Fitting a nanobody to bacterial glutaredoxin

This site on bacterial glutaredoxin poses a mixed chemical problem: a binder must cover exposed proline and tyrosine rings and pair with loop backbone, amid several arginines and two adjacent aspartates. All structures and binding effects here are computed, not measured.

Target sequence: MQPVTLYATATCPYCHRAEQLLAQKGVADVTLIRVDLDADARQRMVTVTGRRTVPQIFVGDTHVGGYDDLAALERAGKLDLLLAGA

Starting nanobody: QVQLVESGGGSVQAGGSLRLSCAASGRTERYSLMAWFRQAPGKERENVAVIIINSGSTYYAESVKGRFTISRDNAKNTVYLQMNSLKPEDTAVYYCAAEAPHPDGTSYFVDFDYWGQGTQVTVSS

Modelled complex:
């Protein structure tokens, strides 16, 4: 199972939705990076993704994007394959 | 164009309460989230509460959970922050902010699209 990383804040509604979807898919070990608590992590997210918004979701080295991108992979039946490391 | 005007700030003793208001005008149908931020002297601005306008769902920073309540009055295009059990560390300028939906299901966390001018809250012990 590929590692999952979630850049997030405490108040972000889409971050909570992403956590819920990942839990529904059985992902037990999500690395949560709190960019509201860690300015260096915030800057790394911007550097890696070019984005200043949350959530930003990675499965392994693959940048999935935000919640809508994650949900689209699930609706298309592709999220299980990505999690498995194809 | 959206304009946000905060009111209701002031000075209170620790343990007291204040209610902030944020009146929105202009094209208010163009944003989906409203939030309160605060900034104390020498600190970064932090998000304290968010409300989704359509559903009324609310989210809070850990430092204010159980003490602050964000709410809305859709008829007046107004969002409120009820602040109870205030502590000296709640002293800050409080800002109202609003954000349009992002197509990828994300939001800004410190850089919303529209901002008010801020209202001072001072809590003395």

Numbering runs sequentially along each chain, not by an antibody scheme. Each step alters the best design so far and is compared with it. Replaced residues are the binder's, and their contact partners are the target's.

1. Q: Ser107 in CDR3 rests on target Tyr14 and forms a backbone hydrogen bond with Val54. What is the predicted verdict on Ser107→Leu? A: Unfavorable: much weaker binding, so serine stays. No reliable bound structure emerges. A branched, nonpolar side chain may fit poorly beside this backbone pairing.

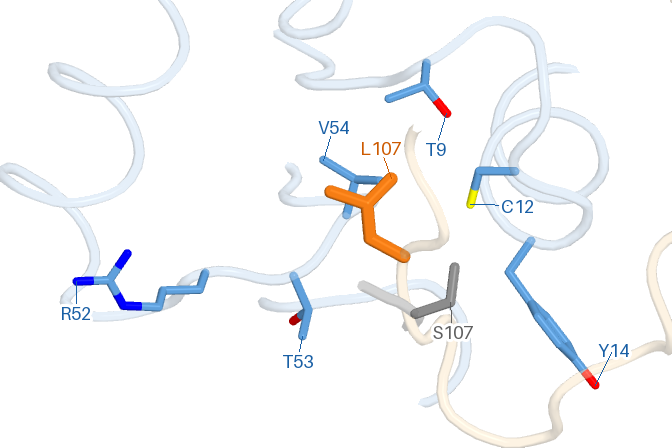
Ser107→Leu near target Cys12, Tyr14 and Val54, with the old side chain gray, the new one orange and target residues blue. In every panel, a dashed line is a polar contact in that particular model; the text counts only contacts that most of the models share.

2. Q: Asp104 in CDR3 forms a salt bridge with target Arg51 and a backbone bond with Asp68, close to the like charge of Asp69. Does Asp104→Glu bring stronger predicted binding? A: No, it weakens greatly, and the replacement is dropped. The complex cannot be modelled with confidence, leaving the cause unclear; preserving charge is evidently not enough.

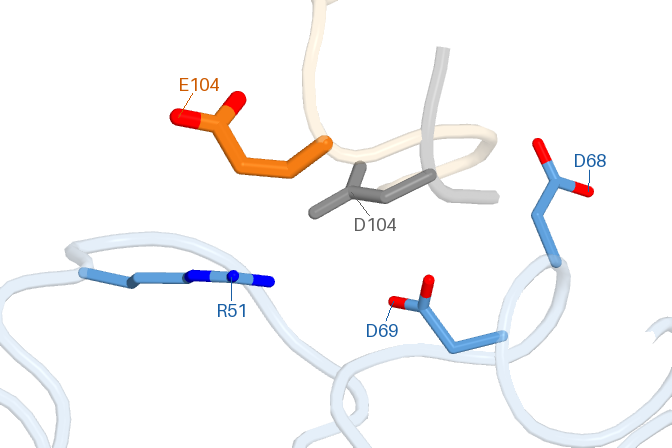
Asp104→Glu with target Arg51, Asp68 and Asp69.

3. Q: Tyr59 in CDR2 lies against target Thr11, Pro13 and His16. Is Tyr59→Glu deleterious to modelled binding? A: No, it is neutral, and is not kept. Glutamate touches the same residues, suggesting that a ring is not essential. Elsewhere, binder Glu44 loses its salt bridge with Arg42.

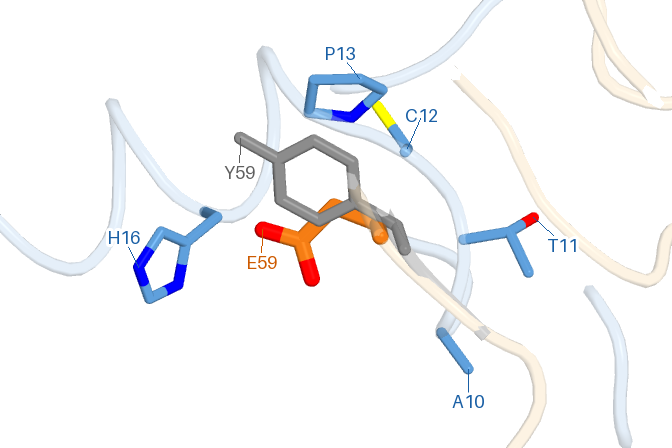
Tyr59→Glu with target Thr11, Pro13 and His16.

4. Q: Ile52 in CDR2 joins Tyr59 in covering target Pro13. How does Ile52→Asp + Tyr59→His affect predicted affinity? A: It falls sharply, and both are discarded. No dependable pose results. A short carboxylate against proline could be costly, but the histidine may also be responsible.

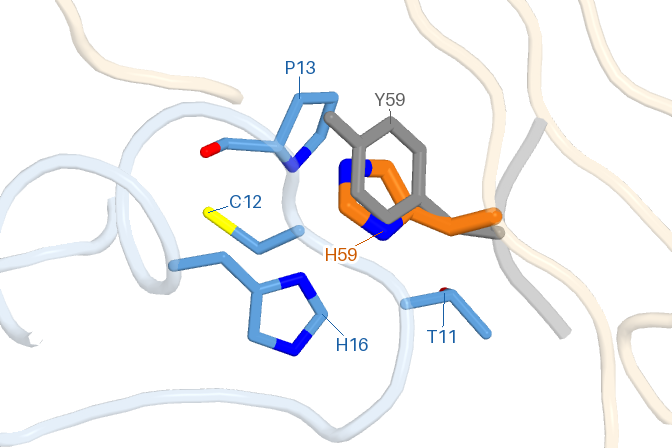
Tyr59→His with target Thr11, Pro13 and His16.

5. Q: Tyr59 covers the target's Pro13 patch, while Pro103 in CDR3 only grazes Asp68. What is the computed verdict on Tyr59→Val + Pro103→Asp? A: Unfavorable: far weaker binding, and neither is kept. The binder finds no convincing placement. Valine may lack reach, or the new aspartate may repel the target's acidic pair.

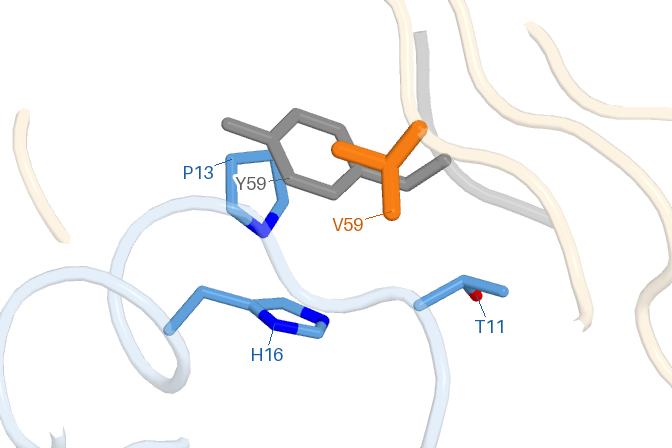
Tyr59→Val with target Thr11, Pro13 and His16.

6. Q: In CDR3, the Gly105 backbone bonds to target Tyr67 and Asp68, and Tyr108 leans on Arg52 and Thr53. Does Gly105→Ser + Tyr108→Ala strengthen predicted binding? A: No, it weakens greatly, so both are dropped. The pose is too uncertain to read. The loop may need glycine's conformational freedom, though this pair cannot establish that.

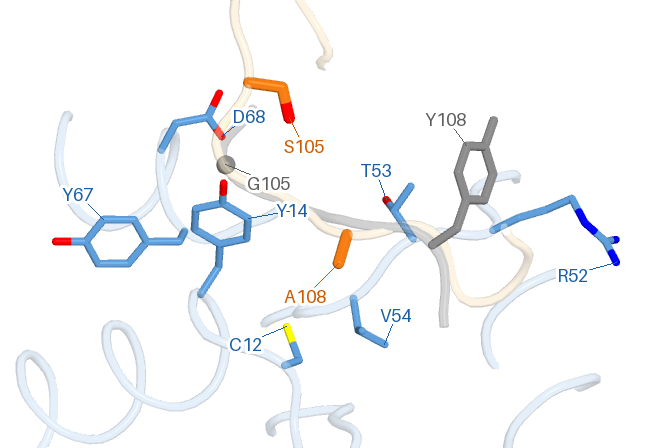
Gly105→Ser + Tyr108→Ala with target Arg52, Thr53, Tyr67 and Asp68.

7. Q: In CDR3, Pro101 has no lasting target contact and Val110 just brushes Arg42. Is Pro101→Lys + Val110→Asp deleterious to predicted binding? A: No, it is advantageous, and both carry forward. Lys101 lies against Tyr14, while Asp110 remains marginal to Arg42. Laying lysine's hydrocarbon stem on the ring plausibly helps, but neither replacement is tested alone.

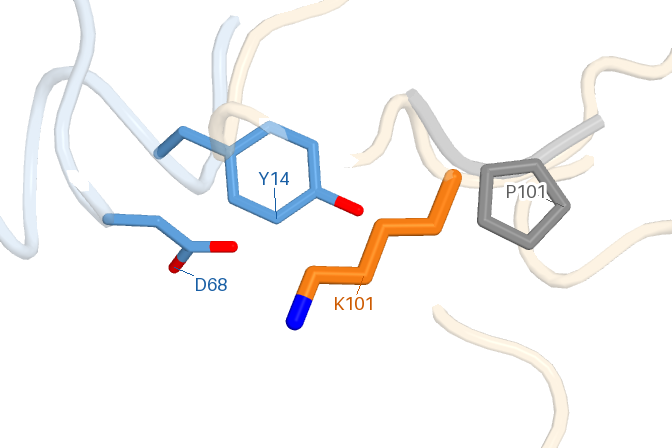
Pro101→Lys with target Tyr14 and Asp68.

8. Q: Asp110 scarcely reaches target Arg42. What does Asp110→Arg do to computed affinity? A: Nothing discernible, so aspartate stays. The arginine packs against Arg42, and added contact may offset charge repulsion. Binder Asp104 loses a backbone bond with Tyr67 but also escapes the nearby charge of Asp69.

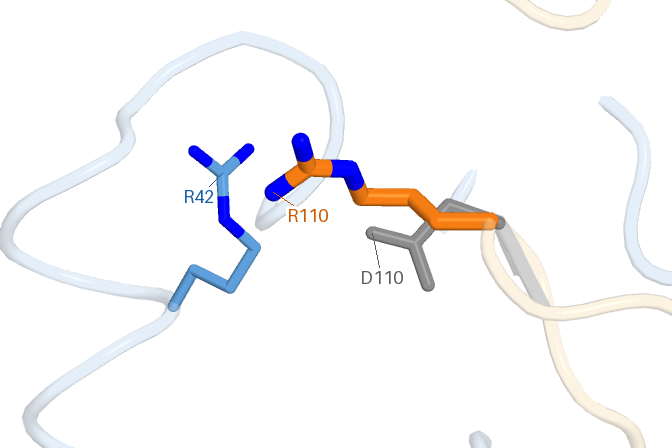
Asp110→Arg with target Arg42.

9. Q: Gly105 bonds to target Tyr67 and Asp68; its neighbor Thr106 hydrogen-bonds to Thr53 and nestles against Thr53, Val54 and Pro55. What is the predicted verdict on Gly105→Arg + Thr106→Asn? A: Unfavorable: weaker binding, and both are discarded. Arg105 touches Tyr14 and keeps a bond to Asp68, while Asn106 trades threonine's contacts for a bond to the Tyr67 backbone. Binder Asp104 loses its salt bridge and both backbone bonds, suggesting that the loop has shifted.

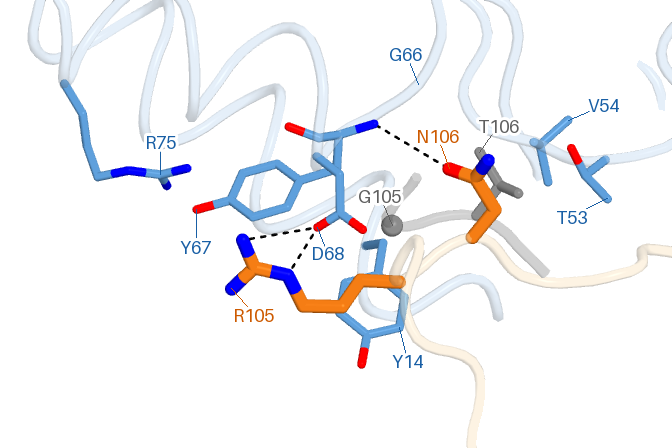
Gly105→Arg + Thr106→Asn with target Tyr14, Thr53, Val54, Tyr67 and Asp68.

10. Q: Tyr108 rests on target Arg52 and Thr53. Does Tyr108→Asn bring stronger modelled binding? A: No, it matches the best design so far, which stands. Asparagine hardly touches either residue, so the ring's packing seems dispensable. Binder Glu44 also loses its bridge to Arg42.

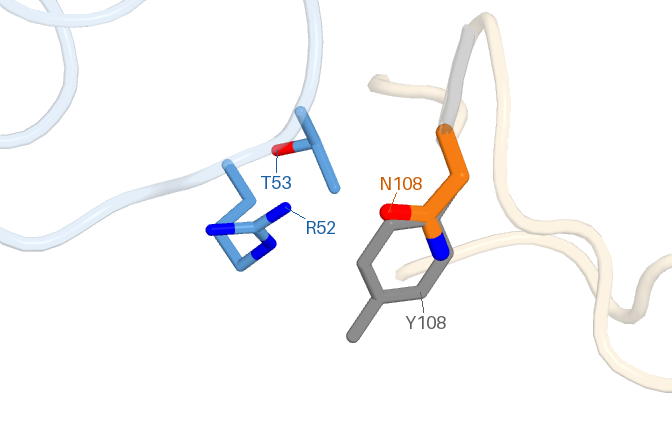
Tyr108→Asn with target Arg52 and Thr53.

11. Q: Ile52 touches target Pro13, and Ser107 pairs its backbone with Val54. Is Ile52→Glu + Ser107→Asn deleterious to computed binding? A: No, it is beneficial, and both are kept. Glu52 retains Pro13 and adds a salt bridge with Arg17. Asn107 preserves the backbone bond and contacts Tyr14, while binder Leu33 in CDR1 now meets Pro13. Glutamate's reach and asparagine's compact polarity may suit positions where aspartate and leucine appeared in weaker designs, but their contributions cannot be separated.

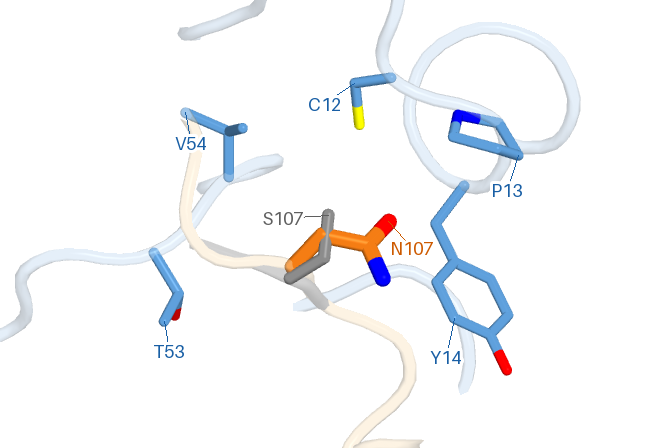
Ser107→Asn with target Pro13, Tyr14 and Val54.

12. Q: Asp104 has a backbone bond with target Asp68, and Asp111 in CDR3 forms a salt bridge with Arg52. How does Asp104→Arg + Asp111→Gln affect predicted affinity? A: There is no discernible effect, and neither is adopted. Arg104 bonds through its backbone to Tyr67 and Asp68 and bridges to Asp69, but sits near positive Arg51; Gln111 only skims Arg52. Gains and losses may cancel. Since arginine fits here, length alone is unlikely to explain step 2.

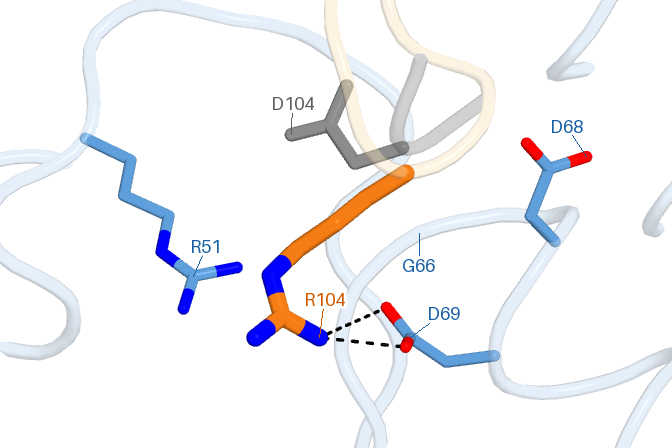
Asp104→Arg with target Arg51, Asp68 and Asp69.

13. Q: Tyr108 still lies against target Arg52 and Thr53. What is the modelled verdict on Tyr108→Ser? A: Favorable: stronger binding, and serine carries forward. It makes only faint contact with either residue, as asparagine did without benefit in an earlier design. The contacts do not explain the gain.

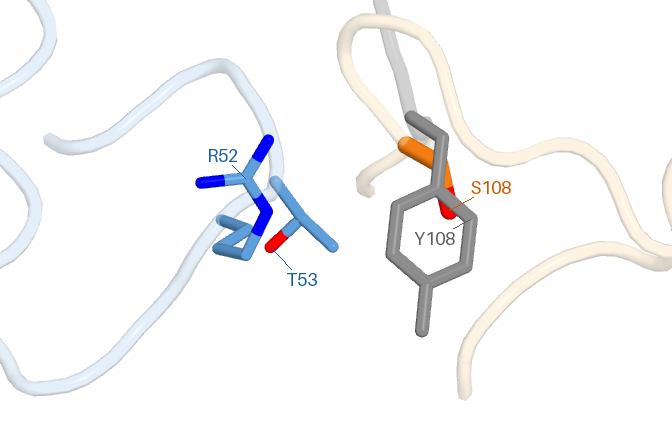
Tyr108→Ser with target Arg52 and Thr53.

14. Q: Phe109 in CDR3 sits against target Thr9, Val35, Asp36 and Arg42 and pairs its backbone with Arg52; Asp111 now has no stable contact. Does Phe109→Leu + Asp111→Glu strengthen predicted binding? A: No, it stays level, and both are set aside. Leucine keeps the backbone bond and packs on Arg42, Arg52 and Val54. Glu111 bridges to Arg52 and binder Asn107 gains Cys12, perhaps compensating for the lost ring.

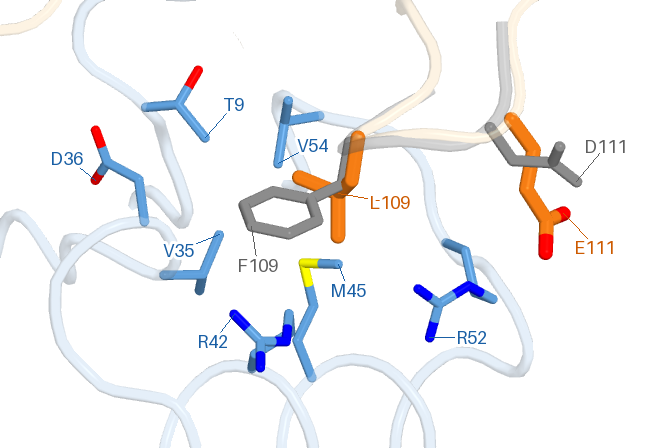
Phe109→Leu + Asp111→Glu with target Thr9, Val35, Arg42, Arg52 and Val54.

15. Q: Pro103 grazes target Asp68, and Asp111 lacks a steady partner. Is Pro103→His + Asp111→Glu deleterious to modelled binding? A: No, it is neutral, and is not retained. Histidine remains peripheral, Glu111 bridges to Arg52, and binder Phe109 adds Met45 and Arg52 packing. Binder Lys101, however, loses a salt bridge it has acquired with Asp68, possibly balancing these gains.

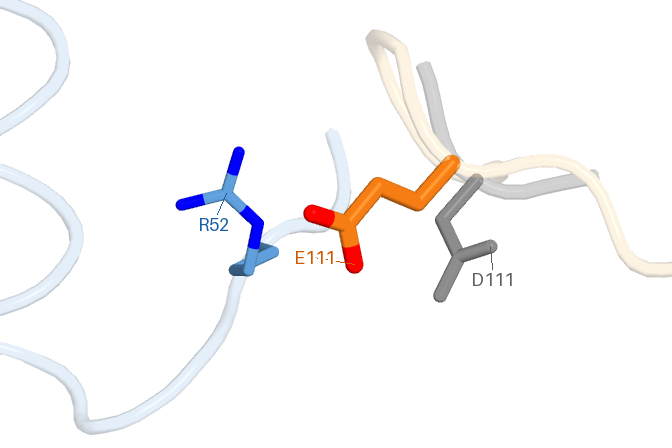
Asp111→Glu with target Arg52.

16. Q: Neither Ile53 in CDR2 nor Asp111 contacts the target consistently. What does Ile53→Trp + Asp111→Glu do to computed affinity? A: Nothing appreciable, so neither is kept. Tryptophan finds no partner, and binder Gly105 loses its bond to Asp68. Glu111 again bridges to Arg52, a pairing that may be worth little in competition with water.

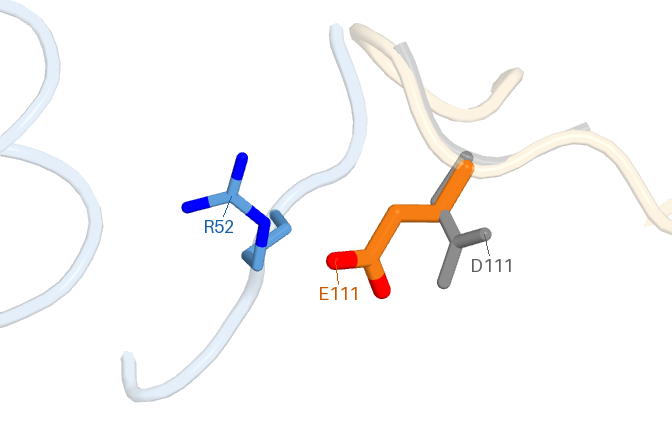
Asp111→Glu beside target Arg52.

17. Q: His102 in CDR3 brushes target Thr53, while Phe109 covers Thr9, Val35, Asp36 and Arg42. What is the predicted verdict on His102→Arg + Phe109→Leu? A: Indifferent: no real change, and neither is adopted. Arg102 packs on Thr53; leucine meets Arg42, Arg52 and Val54 but lacks the backbone bond to Arg52. Binder Lys101 swaps packing on Tyr14 for a hydrogen bond, Asn107 gains Cys12 and Tyr14 contacts, and Asp104 loses its links to Arg51 and Tyr67. These exchanges appear to even out.

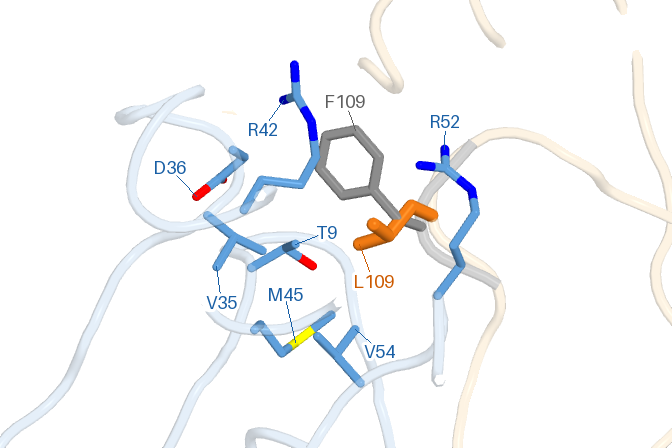
Phe109→Leu with target Thr9, Val35, Arg42, Arg52 and Val54.

The best design overall comes from step 13 and carries Ile52→Glu + Pro101→Lys + Ser107→Asn + Tyr108→Ser + Val110→Asp. Its interface is confidently modelled, and its predicted binding is far stronger than at the start.

Final sequence: QVQLVESGGGSVQAGGSLRLSCAASGRTERYSLMAWFRQAPGKERENVAVIEINSGSTYYAESVKGRFTISRDNAKNTVYLQMNSLKPEDTAVYYCAAEAKHPDGTNSFDDFDYWGQGTQVTVSS

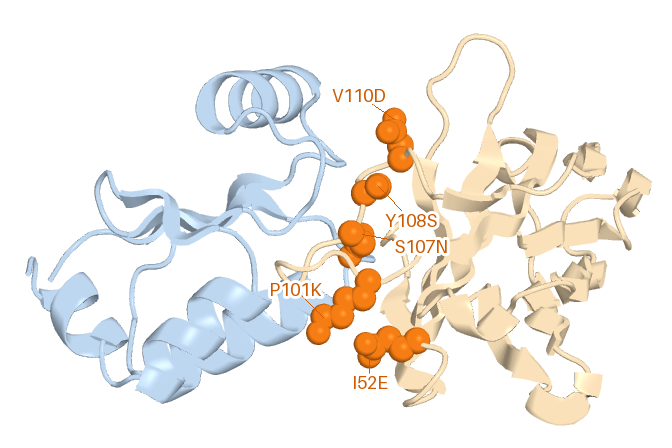
The final complex, with the target pale blue, the binder pale orange and side chains that differ from the start as orange spheres.

The predictions favor a CDR3 whose backbone pairs with the target: binder Asp104 and Gly105 with Tyr67 and Asp68, Asn107 with Val54, and Phe109 with Arg52. They favor retaining Gly105 and Thr106, a compact polar side chain at 107, serine at 108 and a sizeable hydrophobic residue at 109.

Around this core, the favored side chains combine packing with complementary charge: binder Lys101 against target Tyr14 and Asp68, and Glu52 against Pro13 and Arg17, though each arrived with a second replacement. Binder Leu33, Val50 and Tyr59 complete the cover over Pro13. In the framework, Asn47 bonds to target Thr11, while Glu44 and Glu62 pair with Arg42 and Arg34.

The predictions argue against leucine at binder position 107 and glutamate at 104. Less firmly, since the evidence comes from pairs, they disfavor replacing Gly105, aspartate at 52 or 103, and histidine or valine at 59. Reversing the charge at 110 or adding a salt bridge from 111 brings no predicted gain in the designs tried.